Researcher: The target is zebrafish mitochondrial iron-sulfur cluster assembly 1 homolog: VSRRKILSTRAALTLTPSAVNKVKQLLDNKPEYIGLKVGVRTRGCNGLTYTLDYTKNKEQSDEEVLQDGVRVFIEKKAQLTLLGTEMDFVETKLSSEFVFNNPNIKGTCGCGESFNI

The starting binder is an antibody Fv with heavy and light chains: VH: EVQLVESGGGLVQPGGSLRLSCAASGFNFSYYSMNWVRQAPGKGLEWVGEILDILNGYTTHYAESVKGRFTISRDDSKNSLYLQMNSLKTEDTAVYYCARGWPLMKYPGDPEYYASPWGQGTTVTVSS VL: DIVMTQTPLSLSVTPGQPASISCKSSQSVADDSGFPWFNWVLQKPGQSPQRLIYEASKRDSGVPDRFSGSGSGTDFTLKISRVEAEDVGVYYCMQGYILNTFGQGTKLEIK

Predicted starting complex, target first:
């Protein structure tokens, strides 16, 4: 029990059932792709933005999350920012978004401060 | 439908203060950075400042021309963006727009729908 | 701050002819991966500004395919293959990499 909990909290990322379902929907009828890849784009001092993109392969530096039949790969630059986080897909009648719960992220740029994680 | 509506503009004397508001609807407000942009009469667009999204800690940044005099804030529970303008100068006379910035996350099938909405603007006139 | 310099500042174009607007930044507006934090914005007469091109080359929804954006790093170009009367207005380049900055604007008019 404790060993299983330790291993699951060491996972780079976990998905809620809602996120799993949305990933399945996005990959539906797209057999050329093996999953989605989480990446990160930086805006100098303005912070960062995560991306999800279709991917045809796993890069050697990628981490892989396999959960409930979906494969999500995590780009090296994004791995540290997502340790122990939960990816959710939140829908309201007016909008829908992927979100990360409890991210430890701080941004920096050429102004001399360290990158937020 | 995504909408941004500015309010609070008016006539104010130099040295005075004014608070602008921007009401947002149709999107998850907390997941976007937000911007204030102004346009003086007959001039081009000038970025005033930004406030980042919840993932990026609501950090603010300002153009040098307004730093120390203007403060950007947001209230995500009210889907509202604010610009507090103090020590106003005649060169601050402009139409002030709010504009939605970058989302905290992009995914396939979603960014292709987004316009980058701007409000209709609210006019600030600083004169004696 | 990153300075965005547009050329030309004014264009007068015969309908059906092409137009090209250049924007140069004082330093790169792309991150380590080459992702460009660069937009083109159009302000038509009497209207609020609206984004035309995002990520340097991607058209926003509803933007005609006669508009195309290209470039990387510090040099960016907006092209209109066949200018129409509805294209009049002021075109701004904008970077969002370090703070945010607009170019001076390029006024497009019909001859």
């Amino acid at each position: 029990v404790s060993r299983r909990k330790i291993l699951s909290t060491r996972a780079a990322l976990t998905l809620t059932p809602s996120a799993v379902n949305k990933v399945k929907q996005l990959l539906d009828n797209k057999p050329e792709y093996i999953g989605l890849k989480v990446g990160v784009r930086t805006r100098g001092c303005n912070g960062l933005t995560y991306t999800l993109d279709y991917t045809k392969n796993k890069e050697q530096s990628d981490e892989e999350v396999l959960q409930d039949g979906v494969r999500v790969f995590i780009e090296k630059k994004a791995q540290l920012t997502l340790l122990g986080t939960e990816m959710d897909f939140v829908e309201t009648k007016l909008s829908s978004e992927f979100v990360f719960n409890n991210p430890n992220i701080k941004g920096t740029c050429g102004c001399g401060e360290s990158f937020n994680i | 439908e995504v909408q941004l509506v500015e309010s609070g503009g008016g006539l104010v004397q130099p040295g005075g203060s004014l608070r602008l508001s921007c009401a947002a609807s149709g999107f998850n407000f907390s997941y976007y950075s937000m911007n204030w942009v102004r346009q003086a009469p007959g001039k081009g667009l000038e970025w005033v400042g930004e406030i980042l999204d919840i993932l990026n800690g609501y950090t603010t940044h300002y153009a040098e021309s307004v730093k120390g005099r203007f403060t950007i804030s947001r209230d995500d529970s009210k889907n509202s963006l604010y610009l507090q303008m103090n020590s106003l100068k005649t060169e601050d006379t402009a139409v002030y727009y709010c504009a939605r910035g970058w989302p905290l996350m992009k995914y396939p099938g979603d960014p292709e729908y987004y316009a980058s909405p701007w409000g209709q603007g609210t006019t600030v006139t600083v004169s004696s | 701050d990153i300075v965005m310099t547009q050329t030309p500042l004014s264009l007068s174009v015969t309908p059906g002819q092409p137009a090209s607007i250049s924007c140069k930044s004082s330093q790169s507006v792309a991150d380590d991966s080459g992702f460009p934090w660069f937009n083109w914005v159009l302000q038509k007469p009497g209207q609020s500004p609206q984004r035309l091109i995002y990520e340097a080359s991607k058209r926003d929804s509803g933007v005609p395919d006669r508009f195309s954006g290209s470039g990387s790093g510090t040099d960016f170009t907006l092209k209109i293959s066949r200018v129409e009367a509805e294209d009049v207005g002021v075109y701004y380049c904008m970077q969002g990499y370090i703070l945010n900055t607009f170019g001076q604007g390029t006024k497009l008019e019909i001859k």

Where does it sit?

Modeller: Mainly against the target's strands, around Arg41 to Tyr54 and Glu97 to Phe100. Numbering is sequential along each chain, not by an antibody scheme. All structures and binding effects here are computed rather than measured.

Researcher: What about light leucine 99 to tyrosine? In CDR-L3, the leucine's backbone hydrogen-bonds to target Asn46.

Modeller: It is predicted to be tolerated, without gain, so the start remains the running best. The tyrosine only grazes target Arg43 and Asn46, and the hydrogen bond disappears, suggesting that bond matters little.

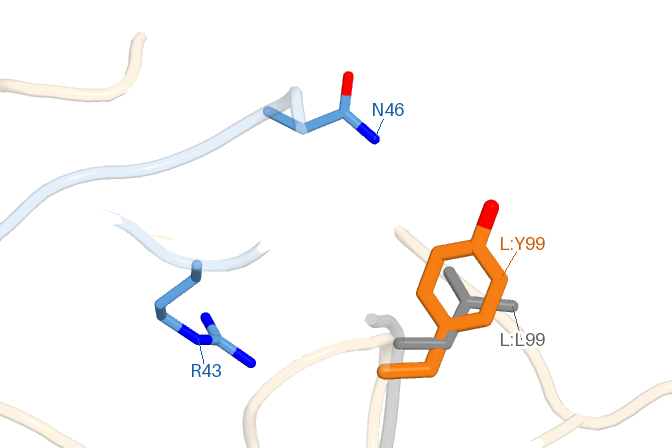
Light leucine 99 (gray) to tyrosine (orange), with target Arg43 and Asn46 (blue). These views use one predicted model apiece and draw its polar contacts as dashes; the text counts only contacts that most of the models share.

Researcher: And heavy glycine 109 to aspartate? This CDR-H3 glycine has no lasting target contact.

Modeller: Predicted affinity rises, and the edit is carried forward. The aspartate rests against target Tyr54 and hydrogen-bonds to it, while heavy Tyr107 gains a bond to target Phe98's backbone. The side chain probably extends the loop's hold along the strand.

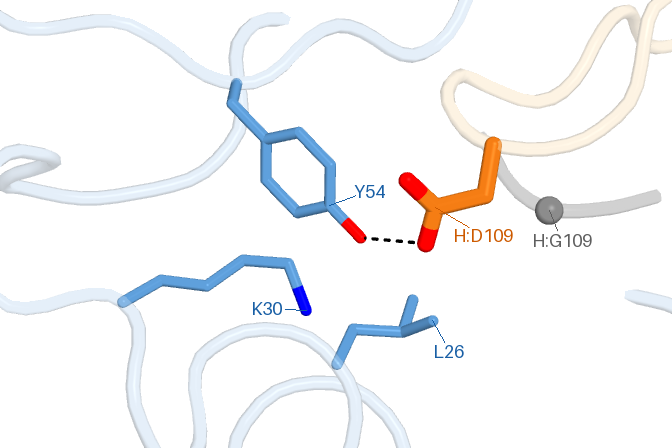
Heavy glycine 109 to aspartate, with target Leu26, Lys30 and Tyr54.

Researcher: Heavy leucine 52 to lysine? From CDR-H2, the leucine brushes target Arg43, Asn46 and Gly47.

Modeller: That is predicted to weaken binding, so leucine stays. The lysine meets target Asn46 but brings a positive charge near Arg43, and repulsion is the likely cost.

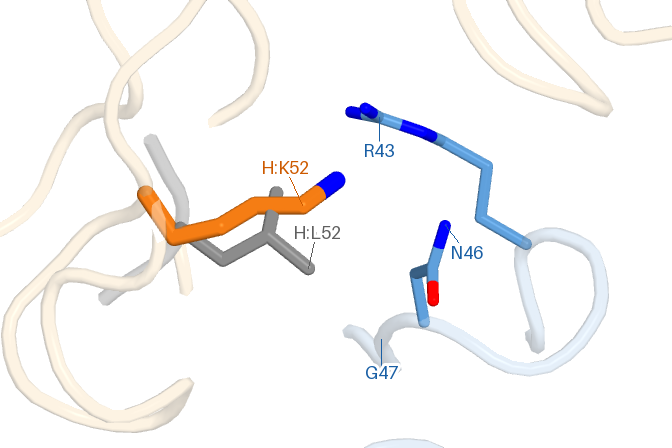
Heavy leucine 52 to lysine, with target Arg43, Asn46 and Gly47.

Researcher: In CDR-H3, heavy Pro108 lies against target Leu52 and Tyr54. What does proline 108 to phenylalanine do?

Modeller: Predicted affinity holds level, and the edit is not kept. The ring additionally reaches target Leu26, Leu36 and Asp53, and the backbone bonds to target Leu52. Losses elsewhere, including heavy Pro103's hydrogen bond to target Thr49, may offset those gains.

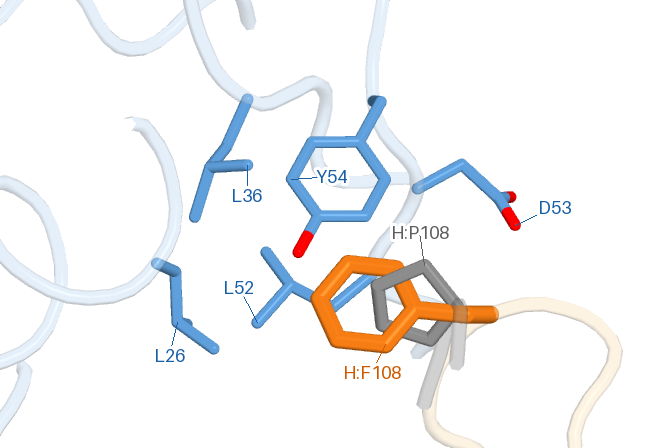
Heavy proline 108 to phenylalanine, with target Leu26, Leu36, Leu52 and Tyr54.

Researcher: Heavy glutamate 50 to tyrosine? The CDR-H2 glutamate forms a salt bridge with target Arg43.

Modeller: The edit is predicted to diminish binding and is dropped. The tyrosine hydrogen-bonds to target Asn46 and the backbone of Cys45, but cannot balance the arginine's charge. That may contribute, as may heavy Leu55 leaving target Tyr50. The bridge alone is a doubtful explanation, since the previous variant loses it without net cost.

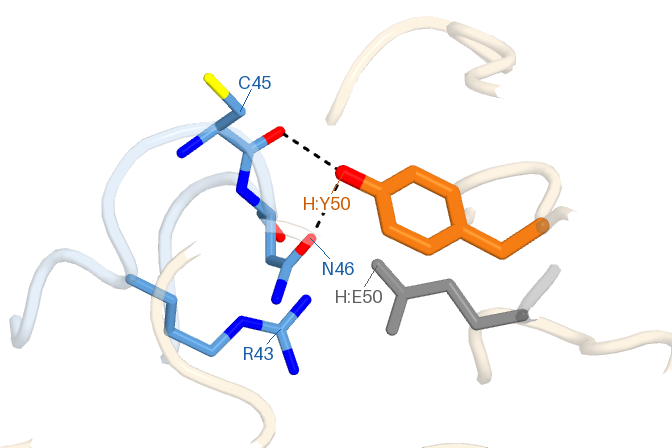
Heavy glutamate 50 to tyrosine, with target Arg43, Cys45 and Asn46.

Researcher: How about heavy tyrosine 107 to isoleucine? This CDR-H3 ring contacts target Leu52 and Phe98 and hydrogen-bonds to the latter's backbone.

Modeller: Predicted affinity falls, so tyrosine remains. Isoleucine still touches target Phe98 but loses Leu52 and the hydrogen bond. The spot seems to suit a long aromatic side chain with a polar tip.

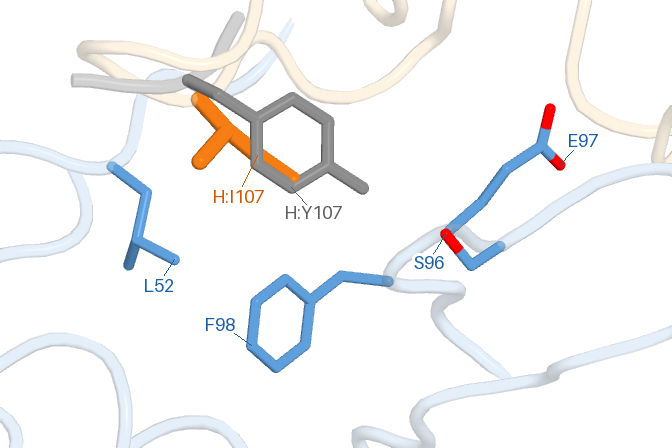
Heavy tyrosine 107 to isoleucine, with target Leu52 and Phe98.

Researcher: Light tryptophan 37 to phenylalanine? In CDR-L1, the tryptophan covers target Arg41, Thr42 and Arg43, bonding to Thr42's backbone.

Modeller: This is predicted to strengthen binding and joins the running best. Phenylalanine retains only the contact with target Arg43, and light Asp31 also loses its bond to target Thr42. A smaller ring may fit more easily, but the contacts do not explain the gain.

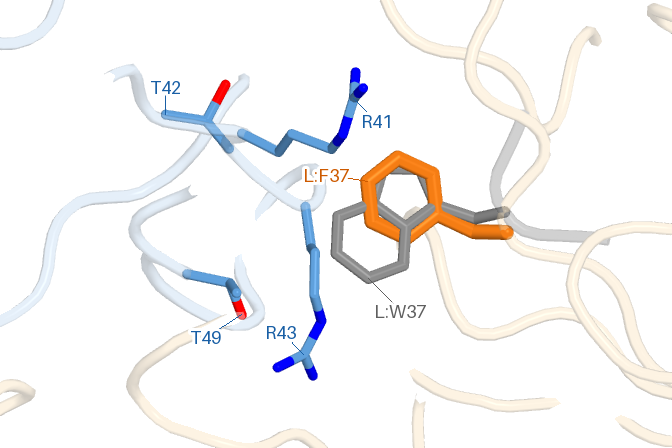
Light tryptophan 37 to phenylalanine, with target Arg41, Thr42 and Arg43.

Researcher: One variant combines heavy serine 30 to arginine, tyrosine 31 to asparagine and tyrosine 107 to isoleucine. In CDR-H1, Ser30 has no stable partner and Tyr31 touches target Glu97 and Val99; heavy Tyr107 holds target Leu52 and Phe98. How does it fare?

Modeller: It is predicted to be damaging and is set aside. Heavy Arg30 skims target Asn101, and heavy Asn31 touches target Val99 and bonds to Phe98's backbone. Heavy Ile107 keeps both hydrophobic partners but lacks the hydrogen bond. Given its effect alone, it plausibly contributes, though the other edits are not isolated.

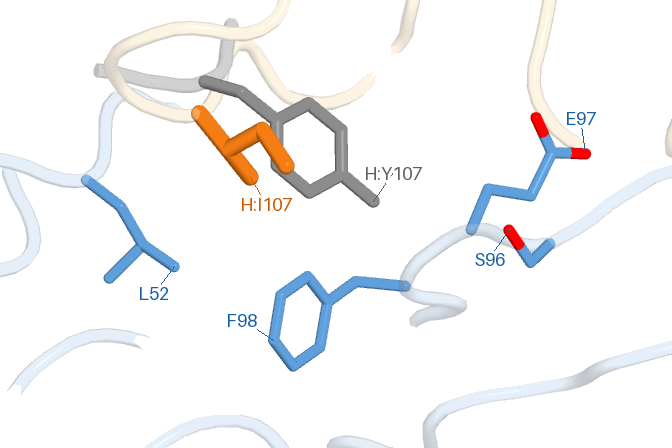
Heavy tyrosine 107 to isoleucine, with target Leu52, Glu97 and Phe98.

Researcher: What of heavy glutamate 50 to histidine, tryptophan 102 to glutamate and tyrosine 107 to arginine together? Heavy Glu50 pairs with target Arg43, CDR-H3's Trp102 leans on that arginine, and heavy Tyr107 sits as before.

Modeller: Predicted affinity falls, and the running best stands. Heavy His50 contacts target Asn46, while heavy Glu102 touches target Arg43 without replacing the salt bridge. Heavy Arg107 bonds to target Ser96 but leaves Leu52 and approaches the positive Lys22. Lost aromatic packing and repulsion could both matter.

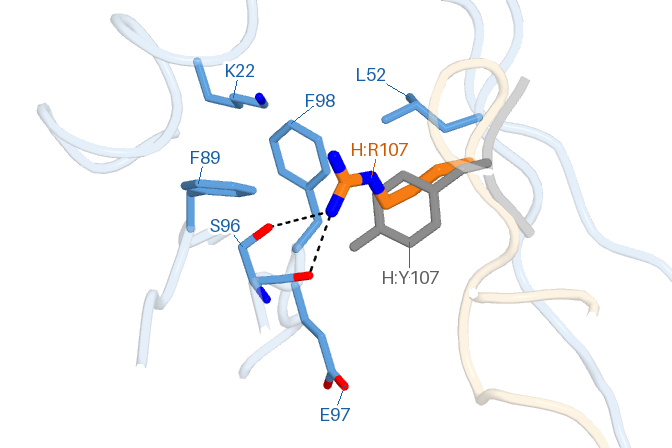
Heavy tyrosine 107 to arginine, with target Lys22, Leu52, Ser96 and Phe98.

Researcher: And heavy tryptophan 102 to arginine, heavy tyrosine 107 to isoleucine and light glycine 96 to tyrosine? The heavy rings have those same partners, and the CDR-L3 glycine's backbone bonds to target Arg43.

Modeller: Together they are predicted to weaken binding greatly, and none is kept. Light Tyr96 preserves the backbone bond, but heavy Ile107 hardly reaches target Leu52 and Phe98. Heavy Arg102 bonds to target Asn46's backbone while sitting close to Arg43. As with the earlier lysine, repulsion is plausible, though its share is unknown.

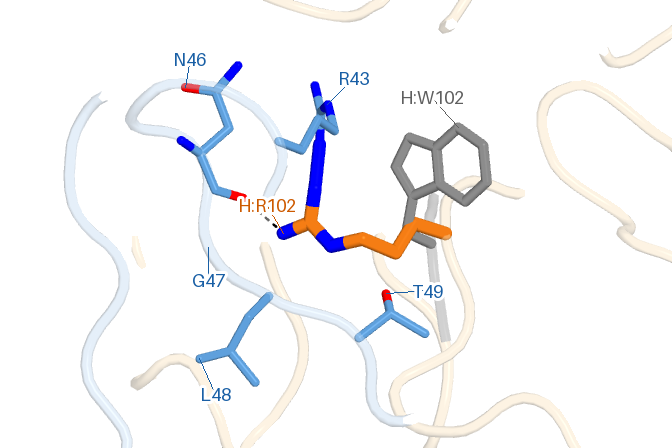
Heavy tryptophan 102 to arginine, with target Arg43, Asn46, Gly47 and Thr49.

Researcher: Heavy phenylalanine 29 to isoleucine, leucine 52 to glutamine and aspartate 109 to glycine? The CDR-H1 phenylalanine has no regular target contact, the leucine grazes target Asn46 and Gly47, and the aspartate bonds to target Tyr54.

Modeller: Predicted affinity falls sharply, so the variant is discarded. Heavy Ile29 and Gly109 make no sustained contact, while heavy Gln52 bonds to the target backbone at Cys45 and Asn46. Giving up target Tyr54 probably hurts, but the edits cannot be separated.

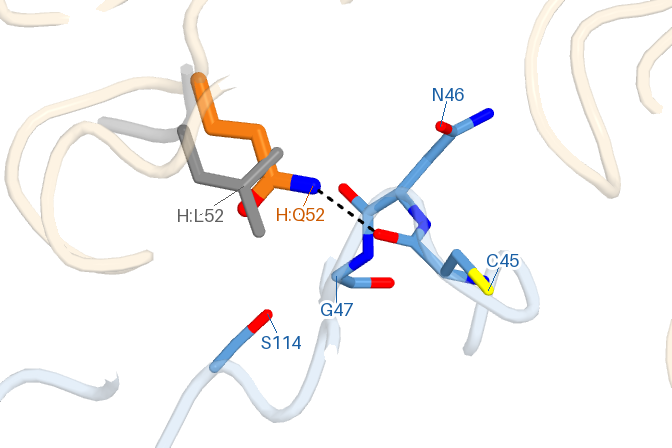
Heavy leucine 52 to glutamine, with target Cys45, Asn46 and Gly47.

Researcher: What about heavy tyrosine 31 to histidine, light serine 33 to aspartate and light leucine 99 to glycine? The tyrosine touches target Glu97 and Val99, the CDR-L1 serine brushes target Arg41, and the leucine's backbone bonds to target Asn46.

Modeller: The set is predicted to boost binding slightly, and all three are carried forward. Heavy His31 hydrogen-bonds to target Glu97, and light Gly99 just reaches target Asn46. Light Asp33 takes over light Asp32's salt bridge to target Lys77, though near the negative target Glu75. Heavy Glu50 loses its bridge. These trades may explain the small margin, with no single edit earning the credit.

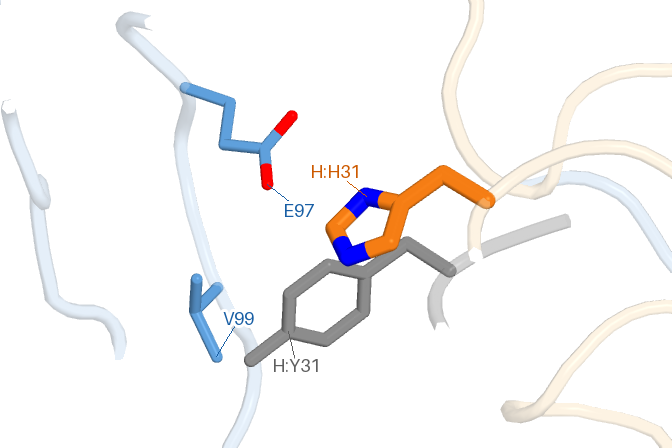
Heavy tyrosine 31 to histidine, with target Glu97 and Val99.

Researcher: Heavy threonine 59 to lysine? This CDR-H2 threonine makes no consistent target contact.

Modeller: Predicted binding is essentially unchanged, and threonine stays. The lysine bonds to target Cys45's backbone and touches Glu113, apparently peripheral contacts that add little.

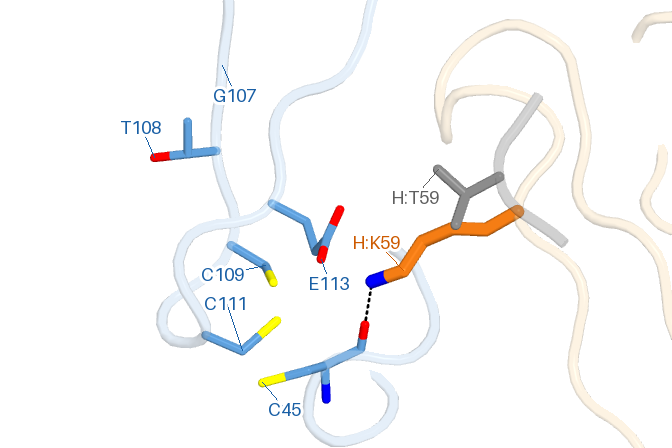
Heavy threonine 59 to lysine, with target Cys45 and Glu113.

Researcher: Heavy leucine 55 to tyrosine? The CDR-H2 leucine nestles against target Leu48 and Tyr50.

Modeller: That is predicted to be severely damaging and is not adopted. The tyrosine contacts target Tyr50, Phe100, Asn102 and Ile105 and hydrogen-bonds to Thr81 and Thr85. Meanwhile, heavy Tyr107 loses its bond to target Phe98. Accommodating the larger ring may disturb how CDR-H3 sits.

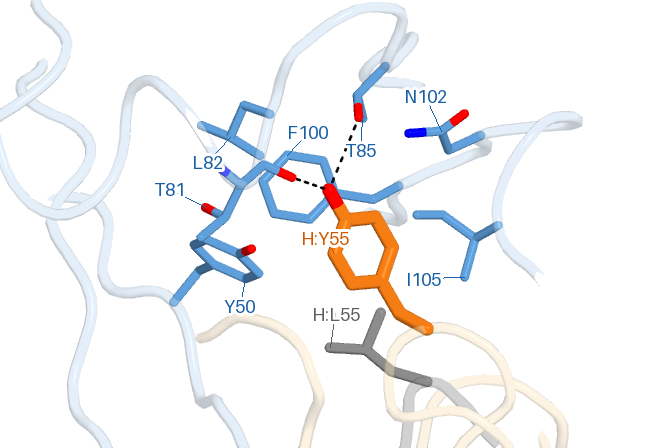
Heavy leucine 55 to tyrosine, with target Tyr50, Thr81, Thr85 and Phe100.

Researcher: And its neighbour, heavy asparagine 56 to leucine? The asparagine touches target Gly47 and bonds to Leu48's backbone.

Modeller: It is predicted to be tolerated but does not displace the running best. The binder shifts, and the leucine lies against target Gly47, Leu48 and Ser114. New backbone bonding from heavy Leu55 to target Ser114 may compensate for the lost hydrogen bond.

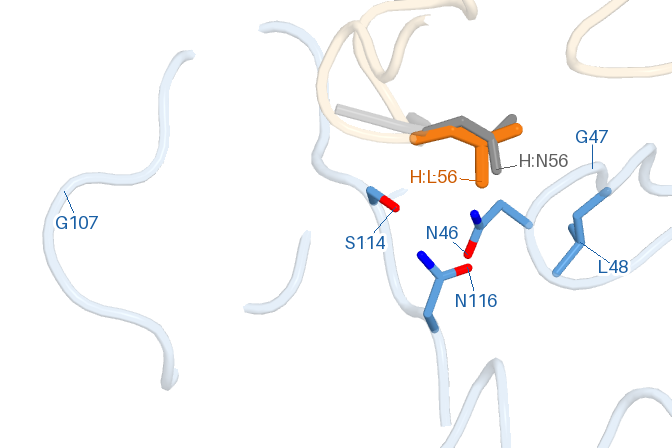
Heavy asparagine 56 to leucine, with target Gly47, Leu48 and Ser114.

Researcher: Which design is best overall?

Modeller: The one carrying heavy His31 and Asp109 with light Asp33, Phe37 and Gly99, which is predicted to bind far better than the start: VH: EVQLVESGGGLVQPGGSLRLSCAASGFNFSHYSMNWVRQAPGKGLEWVGEILDILNGYTTHYAESVKGRFTISRDDSKNSLYLQMNSLKTEDTAVYYCARGWPLMKYPDDPEYYASPWGQGTTVTVSS VL: DIVMTQTPLSLSVTPGQPASISCKSSQSVADDDGFPFFNWVLQKPGQSPQRLIYEASKRDSGVPDRFSGSGSGTDFTLKISRVEAEDVGVYYCMQGYIGNTFGQGTKLEIK

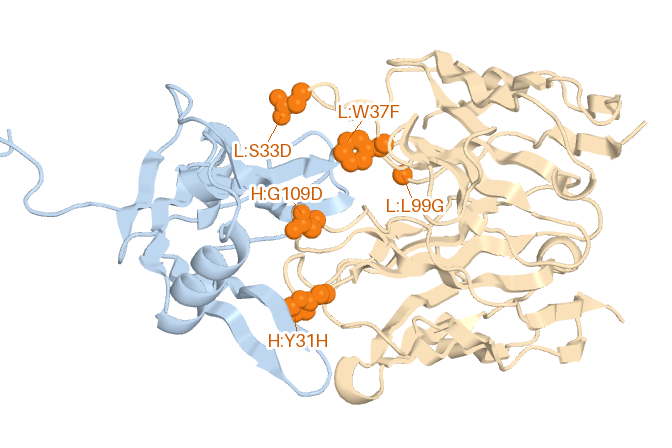
The final complex, with the target pale blue, the binder pale orange and changed side chains as orange spheres.

Researcher: What does this target want from a binder?

Modeller: The predictions favor a CDR-H3 that pairs with the target strand, using the backbones of heavy Leu104 and Lys106 against target Tyr50 and Leu52. Around that, they favor hydrophobic heavy Met105 reaching target Phe98 and Phe100, a tyrosine at heavy 107 for packing and hydrogen bonding, and an aspartate at heavy 109 for target Tyr54.

Target Arg43 is flanked by aromatic rings from heavy Trp102, light Tyr97 and light 37, where phenylalanine is preferred to tryptophan. Polar partners for target Glu97 and Lys77 may help a little, though that evidence comes from combined edits.

The predictions argue against positive charge near target Arg43, tyrosine at heavy 50 or 55, and replacing heavy Tyr107. Extra contacts alone do not raise predicted affinity, especially when existing CDR-H3 hydrogen bonds are lost in exchange.